Mutating a minibinder against a Burkholderiales thioredoxin

The target, a thiol reductase thioredoxin from Burkholderiales: MPSLNSDKKSWWMLCLCAEWCNVCRALRPEFESLATDWPHIRFAWVDVEDEEALVGELEIETFPTLLIGDADEVRFLGPVQPRAQVLARLLAGLTSGDGVALDDSLALAALKAVIQSRG

The starting design, a minibinder of 66 residues: PRRRYRSYDERFLEKEERVIEYLSRERGFRAEEIEVFMVMQLAGNVYEAGFFYDDRFYILTVELPQ

Predicted starting complex, target first:
Amino acid sequence: MPSLNSDKKSWWMLCLCAEWCNVCRALRPEFESLATDWPHIRFAWVDVEDEEALVGELEIETFPTLLIGDADEVRFLGPVQPRAQVLARLLAGLTSGDGVALDDSLALAALKAVIQSRG
Amino acid sequence: PRRRYRSYDERFLEKEERVIEYLSRERGFRAEEIEVFMVMQLAGNVYEAGFFYDDRFYILTVELPQ
């Protein structure tokens, strides 16, 4: 059965980074490779300095920061150790029901903006 | 500037050890099974910690003593 808006219902994993961040640059190829293990989740690399309008007023202090969810709810927002196995385990936990939806309107707005721009 | 950014760095590793000690002592998690993936300062000595344990992940507020 199709959803009312399947693009809005798809989960996205956003990695929020900047080009000058060396740990981000090292992570990026692993992030892209990880996407092949999760074909039903959309992966997006977001340079917060180049795409400032998408991020909006969401405050990010540490790279990499993950923003995970769909157009209706944010499931994770936070800085993480820059290792692909962390990202993979976090996705495994979220998809099996761990965690709770976050009540963060700025994060949801940023997530929606990326989904609309990239989706 | 409107945003200040920095890379995840080694000072989080020092906080990670203290987070593990807190979770074991105060919350009963087995220290050798805790794998921290996030430590974020909220205010003063109060942090939000993300960690894996028993095939799940948790996000909890922890208070690290001085």
């Amino acid at each position: 059965m199709p959803s009312l808006n399947s693009d809005k219902k798809s989960w996205w994993m956003l990695c929020l980074c900047a080009e000058w961040c060396n740990v981000c640059r090292a992570l990026r190829p692993e992030f892209e490779s990880l996407a092949t293990d999760w074909p039903h989740i959309r992966f997006a690399w977001v340079d917060v300095e180049d795409e400032e309008a998408l991020v909006g007023e969401l405050e990010i202090e540490t790279f990499p920061t993950l923003l995970i969810g769909d157009a209706d709810e944010v499931r994770f927002l936070g800085p993480v150790q820059p290792r692909a196995q962390v990202l993979a385990r976090l996705l495994a936990g979220l998809t099996s029901g761990d965690g709770v939806a976050l009540d963060d309107s700025l994060a949801l707005a940023a997530l929606k903006a990326v989904i609309q721009s990239r989706g | 500037p409107r945003r200040r950014y920095r890379s995840y760095d080694e000072r989080f590793l020092e906080k990670e050890e203290r987070v593990i000690e807190y979770l074991s002592r105060e919350r009963g998690f087995r220290a050798e099974e805790i794998e921290v993936f996030m430590v974020m300062q909220l205010a003063g000595n109060v942090y939000e910690a993300g960690f894996f344990y028993d095939d799940r992940f948790y996000i909890l507020t922890v208070e690290l003593p001085q």

The site spans target loops around Trp20, Phe63 and Gln81 and a hydrophobic patch formed by target Phe76, Val86, Leu90 and Leu94, bordered by the target's charged Arg89 and Asp98. Every structure and binding outcome here is a prediction, with no measurement behind it. All mutations are in the binder, and each mutant is made from the running best, initially the starting design.

Problem: Do arginine in place of Tyr8 and glycine in place of Phe37 give the target a stronger predicted partner?

Solution: No, a far weaker one is predicted. Loop residue Tyr8 lies against target Thr62, Val80, Gln81 and Pro82, while Phe37, on the first strand, covers target Phe76, Val80, Val86 and Leu90. The mutant cannot be placed reliably. Losing both rings probably removes much nonpolar contact, though their shares cannot be separated.

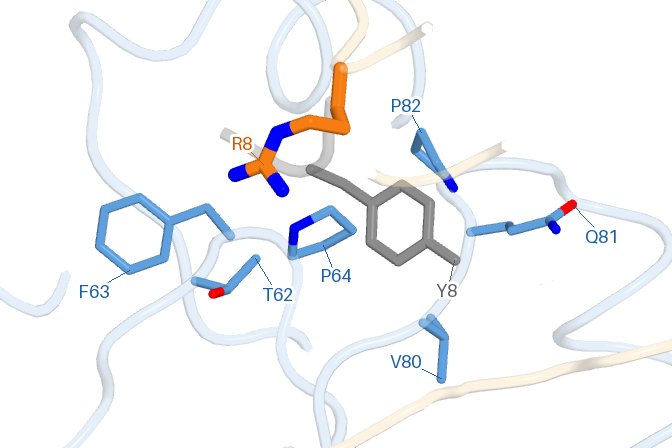
Arginine (orange) in place of Tyr8 (gray), overlaid on the earlier pose near target Thr62, Val80 and Pro82 (blue). Here and below, any dashes link polar atoms that lie close in one sampled model; only those that persist from model to model count as bonds in the text.

Problem: Would ordering asparagine in place of Tyr8 and serine in place of Phe57 be expected to give a better binder?

Solution: No, a worse binder is expected. Asn8 keeps the backbone hydrogen bond to target Phe63 and bonds to the target's Val80 backbone, but covers less surface. On the third strand, Ser57 stays with target Asp98 but gives up the ring's contacts with target Leu90, Gly93, Leu94 and Gly99. Small polar groups seem poor compensation for the lost packing.

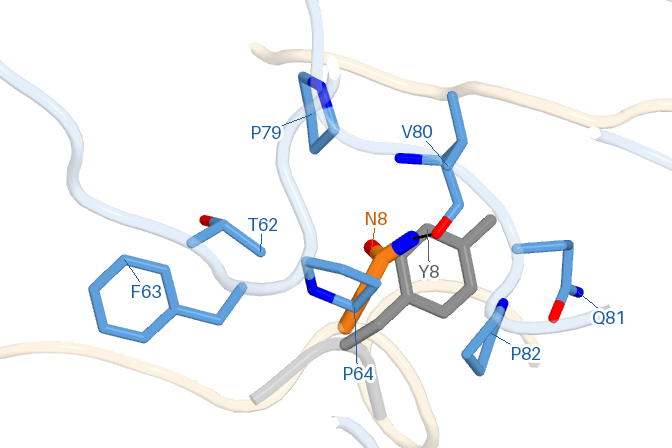
Asparagine in place of Tyr8, with target Thr62, Phe63 and Val80.

Problem: What is the computed binding verdict on lysine in place of Arg3 and arginine in place of Glu35?

Solution: Unfavorable: much weaker predicted binding. Loop residue Arg3 bonds to the target's Gly56 backbone, and first-strand Glu35 forms a salt bridge with target Arg89. No dependable complex emerges for the mutant. Repulsion between the new arginine and target Arg89 is a plausible cause, but is not tested alone.

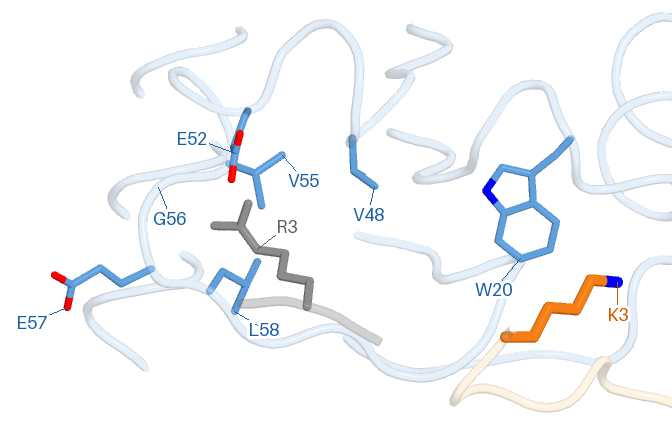
Lysine in place of Arg3, overlaid on the earlier pose near target Gly56 and Glu57.

Problem: Alanine in place of Arg6 and tryptophan in place of Ile59 would impair modelled recognition. True?

Solution: True, modelled recognition suffers greatly. Yet Ala6 keeps the loop's backbone bonds to target Glu61 and Phe63, and third-strand Trp59 meets target Phe76 as isoleucine does. The contacts do not explain this loss.

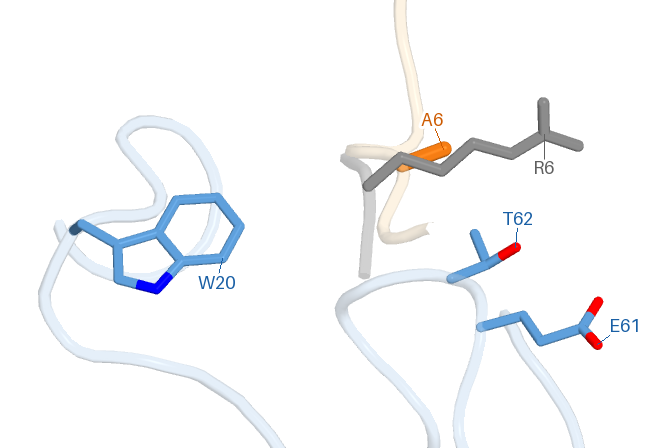
Alanine in place of Arg6, with target Trp20, Glu61 and Thr62.

Problem: With aspartate in place of Tyr5, serine in place of Arg6 and glutamine in place of Phe52, does the predicted hold change?

Solution: Yes, the predicted hold is far weaker. Loop residue Tyr5 rests on target Trp20, Val48, Ile60 and Phe63, beside the backbone bonds of Arg6. Second-strand Phe52 covers target Val86, Arg89 and Leu90. The mutant has no clear placement, perhaps because polar groups pay to shed water against these largely nonpolar surfaces.

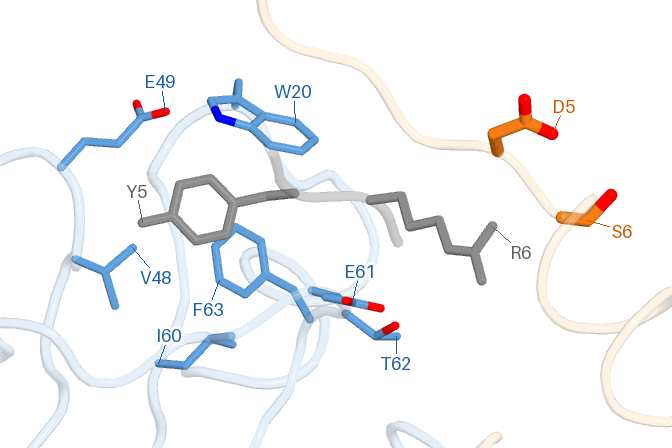
Aspartate in place of Tyr5 and serine in place of Arg6, overlaid on the earlier pose near target Trp20, Glu61 and Phe63.

Problem: Is predicted binding worse with leucine in place of Tyr5 and isoleucine in place of Phe57?

Solution: No, it is predicted to be comparable, so the starting design stays. Leu5 keeps target Trp20 and Phe63, trading target Val48 and Ile60 for Glu61. Ile57 keeps every partner except target Gly99, and binder Ser7 gains target Val23. Aliphatic side chains apparently can stand in for these rings.

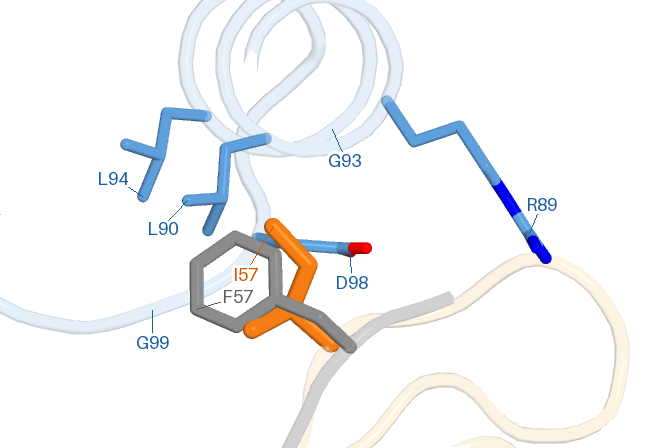
Isoleucine in place of Phe57, with target Leu90, Gly93 and Leu94.

Problem: Do threonine in place of Arg3, glutamine in place of Tyr8 and asparagine in place of Glu16 make a stronger computed partner?

Solution: No, an equivalent one is computed, and it is not kept. Thr3 loses the hydrogen bond to target Gly56, and Asn16, in the helix, loses that to target Gln81, so both bonds look dispensable. Gln8 retains the backbone bond to target Phe63 and contact with target Val80 and Pro82.

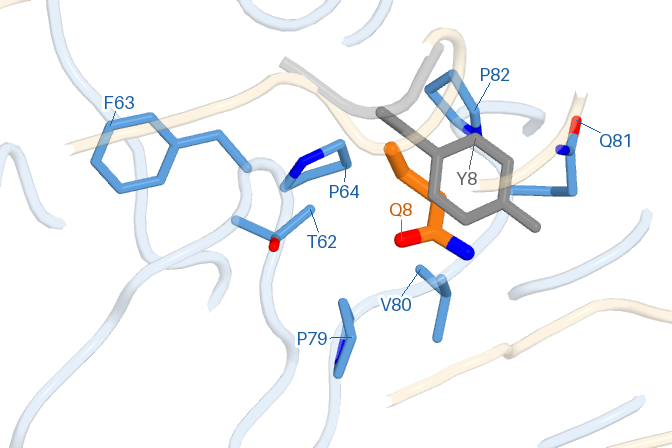
Glutamine in place of Tyr8, with target Phe63, Val80 and Pro82.

Problem: Would lysine in place of Arg6 and arginine in place of Phe37 yield a better predicted binder?

Solution: No, a far worse one is predicted. Arg6 pairs with the target backbone and Phe37 sits among target Phe76, Val80, Val86 and Leu90, but the mutant's contacts are uncertain. Lysine is a conservative change, so charge in the hydrophobic patch is the likelier, though unproven, cause.

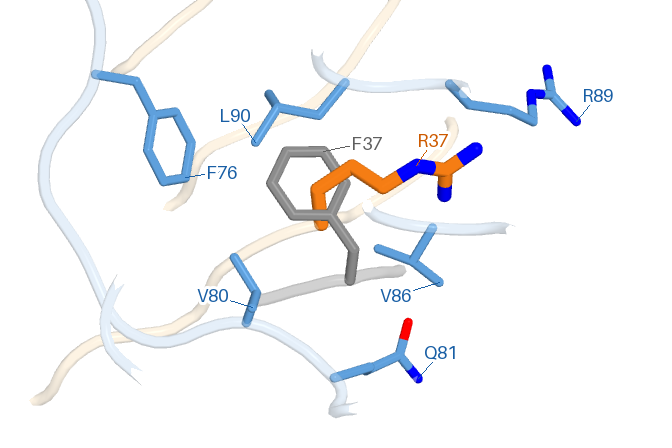
Arginine in place of Phe37, with target Phe76, Val86 and Leu90.

Problem: What is the modelled verdict on arginine in place of Tyr8, phenylalanine in place of Glu16 and arginine in place of Phe52?

Solution: Unfavorable: modelled binding weakens sharply. The mutations remove the rings against target Pro82 and Val86 and the carboxylate bonding to target Gln81, and no trustworthy arrangement results. Arg52 might also be repelled by target Arg89.

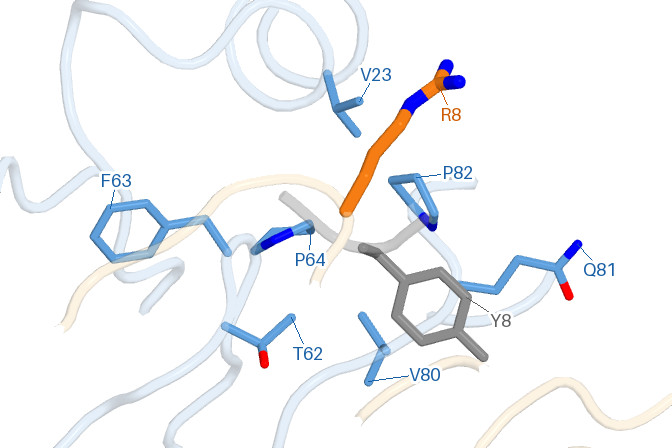
Arginine in place of Tyr8, with target Thr62, Gln81 and Pro82.

Problem: Lysine in place of Arg6, glutamate in place of Arg11 and arginine in place of Phe57 would impair predicted recognition. True?

Solution: True, the predicted impairment is large. Lys6 keeps its backbone bonds, and helix position 11 has no lasting contact either way. Arg57, however, only grazes target Leu90 and Leu94, while binder Arg56 loses its salt bridge to target Asp98 and binder Ile59 leaves target Phe76. The charge at 57 may unsettle the whole strand.

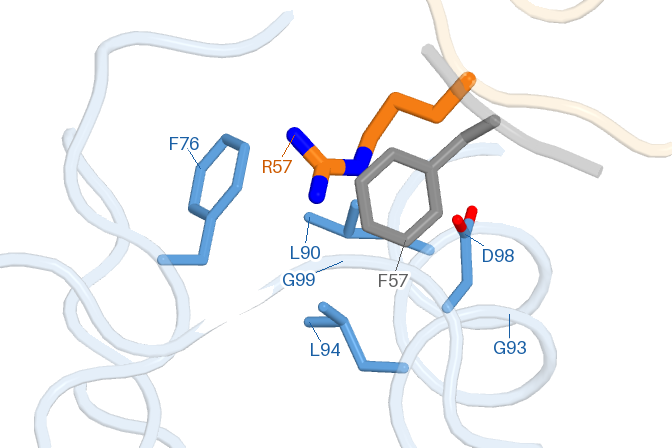
Arginine in place of Phe57, with target Leu90, Leu94 and Asp98.

Problem: With methionine in place of Tyr5 and glycine in place of Met38, does the computed hold change?

Solution: Yes, the binder is computed to hold on better, and both mutations enter the running best. Met5 keeps target Trp20 and Phe63 but drops target Val48 and Ile60. First-strand Met38 lies on target Gly78 and Pro79, whereas Gly38 merely brushes target Pro79 and Val80. These reduced contacts do not explain the gain, and neither mutation can be credited alone.

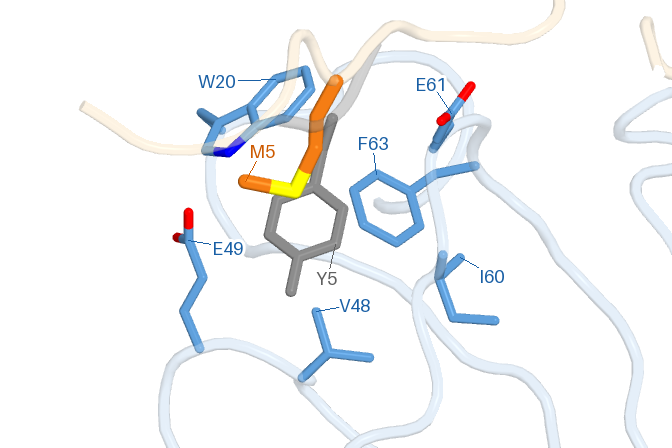
Methionine in place of Tyr5, with target Trp20, Val48 and Phe63.

Problem: Is expected binding worse with methionine in place of Ser7, alanine in place of Glu35 and glutamine in place of Phe52?

Solution: Yes, it is expected to be far worse. Ser7 only skims target Trp20, Cys21 and Val23, while Glu35 and Phe52 both engage target Arg89. The mutant finds no convincing position, plausibly because the salt bridge and ring are gone, although crowding by Met7 could contribute.

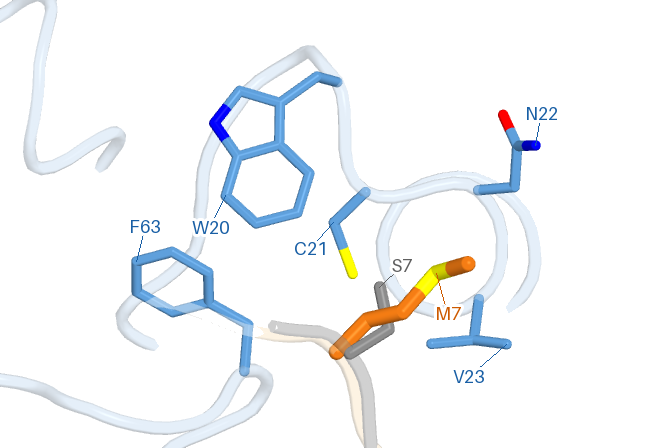
Methionine in place of Ser7, with target Trp20, Cys21 and Val23.

Problem: Do leucine in place of Arg6, arginine in place of Glu48 and isoleucine in place of Phe57 make a stronger predicted partner?

Solution: No, a weaker one is predicted. Leu6 loses the backbone bond to target Glu61 and contact with target Thr62. Second-strand Arg48, like glutamate, hardly reaches the target. Ile57 drops target Gly99, and binder Phe37 loses target Val80. Since Ile57 is tolerated alongside Leu5, the other mutations may matter more.

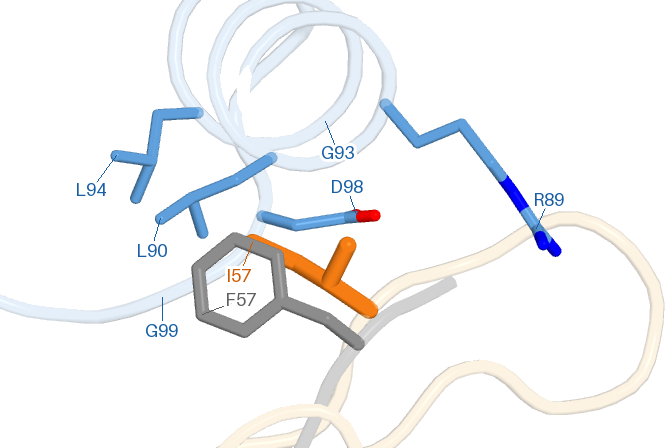
Isoleucine in place of Phe57, with target Leu90, Leu94 and Gly99.

Problem: Would ordering proline in place of Ser7, glutamine in place of Met40 and glycine in place of Asp55 give a better modelled binder?

Solution: Yes, a better binder is predicted, and all three join the running best. Pro7 touches the target as lightly as serine, first-strand Gln40 keeps target Pro79, and Gly55 loses a faint contact with target Asp98. Proline may stiffen the binding loop, and removing Asp55 may ease charge repulsion, but neither effect is isolated.

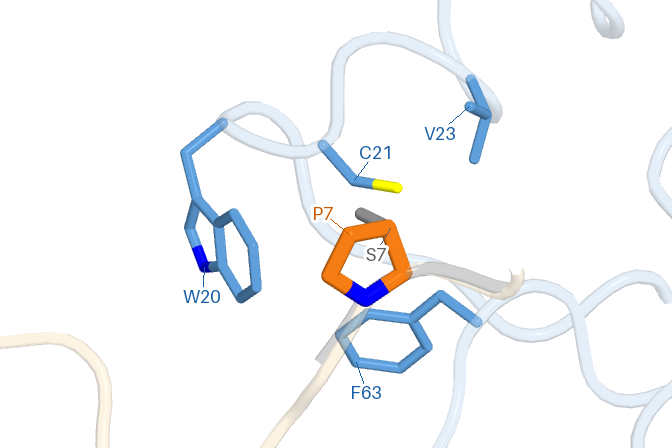
Proline in place of Ser7, with target Trp20, Cys21 and Val23.

Problem: What is the predicted verdict on tryptophan in place of Tyr8, arginine in place of Glu48 and isoleucine in place of Phe57?

Solution: Unfavorable: weaker predicted binding. Trp8 loses target Thr62, Ile57 loses target Gly99, and Arg48 just grazes target Leu77 and Leu102. Binder Glu16 and Val36 lose hydrogen bonds to target Gln81, perhaps displaced by the larger ring. Binder Phe37 also leaves target Val80, as in the earlier mutant pairing Arg48 with Ile57, so tryptophan need not be the cause.

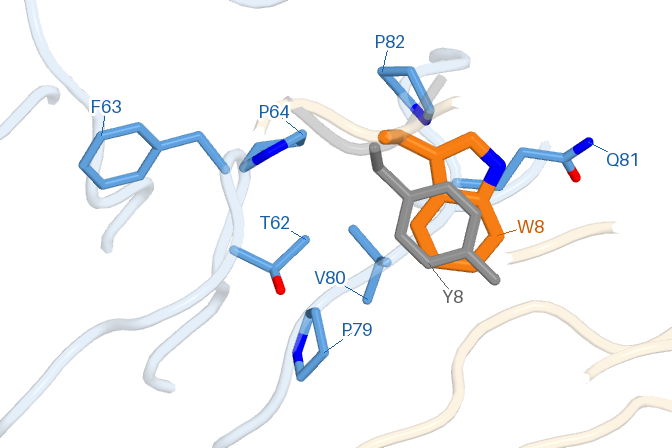
Tryptophan in place of Tyr8, with target Thr62, Val80 and Gln81.

Problem: Tyrosine in place of Arg4, leucine in place of Phe37 and glutamate in place of Phe52 would impair computed recognition. True?

Solution: True, computed recognition falls steeply. Loop residue Arg4 scarcely meets target Glu61, whereas both phenylalanines cover target Val86 and Leu90. The mutant's placement is unresolved. Shrinking one side chain and charging its neighbor probably spoils that shared packing.

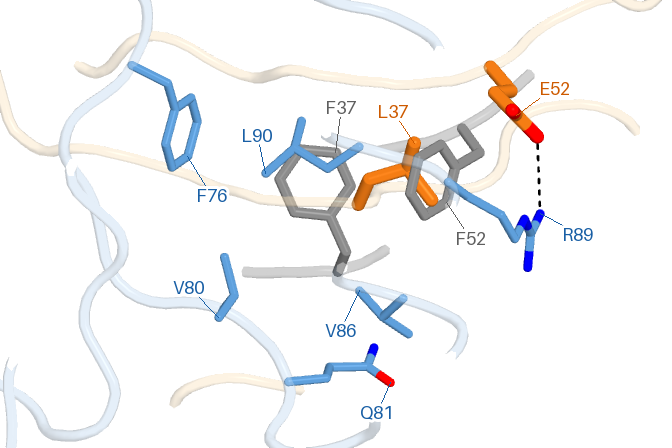
Leucine in place of Phe37 and glutamate in place of Phe52, with target Val86, Arg89 and Leu90.

The overall best carries Met5, Pro7, Gly38, Gln40 and Gly55, and is predicted to bind far better than the start: PRRRMRPYDERFLEKEERVIEYLSRERGFRAEEIEVFGVQQLAGNVYEAGFFYDGRFYILTVELPQ

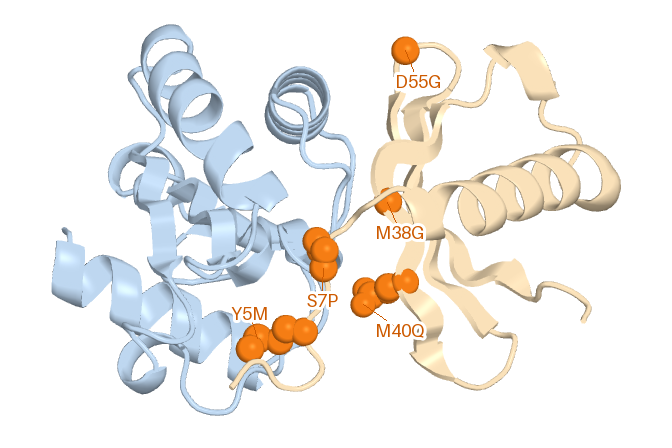
The final complex, with the target pale blue, the binder pale orange and side chains differing from the start as orange spheres.

The predictions favor a binder that covers the target's hydrophobic patch with phenylalanines at 37 and 52 and a nonpolar side chain at 57, flanked by salt bridges from Glu35 to target Arg89 and from Arg56 to target Asp98. They also favor a loop that pairs with the target backbone through positions 6 and 8 and sets a hydrophobic residue at 5 against target Trp20 and Phe63. Tyrosine suits position 8, though glutamine is tolerated in one combination.

The predicted gains come as sets that leave the central rings intact: Met5 with Gly38, and Pro7 with Gln40 and Gly55. Judging from combined mutations, the things to avoid are polar or charged side chains at 37, 52 and 57, a smaller residue at 37, and loss of the acid at 35.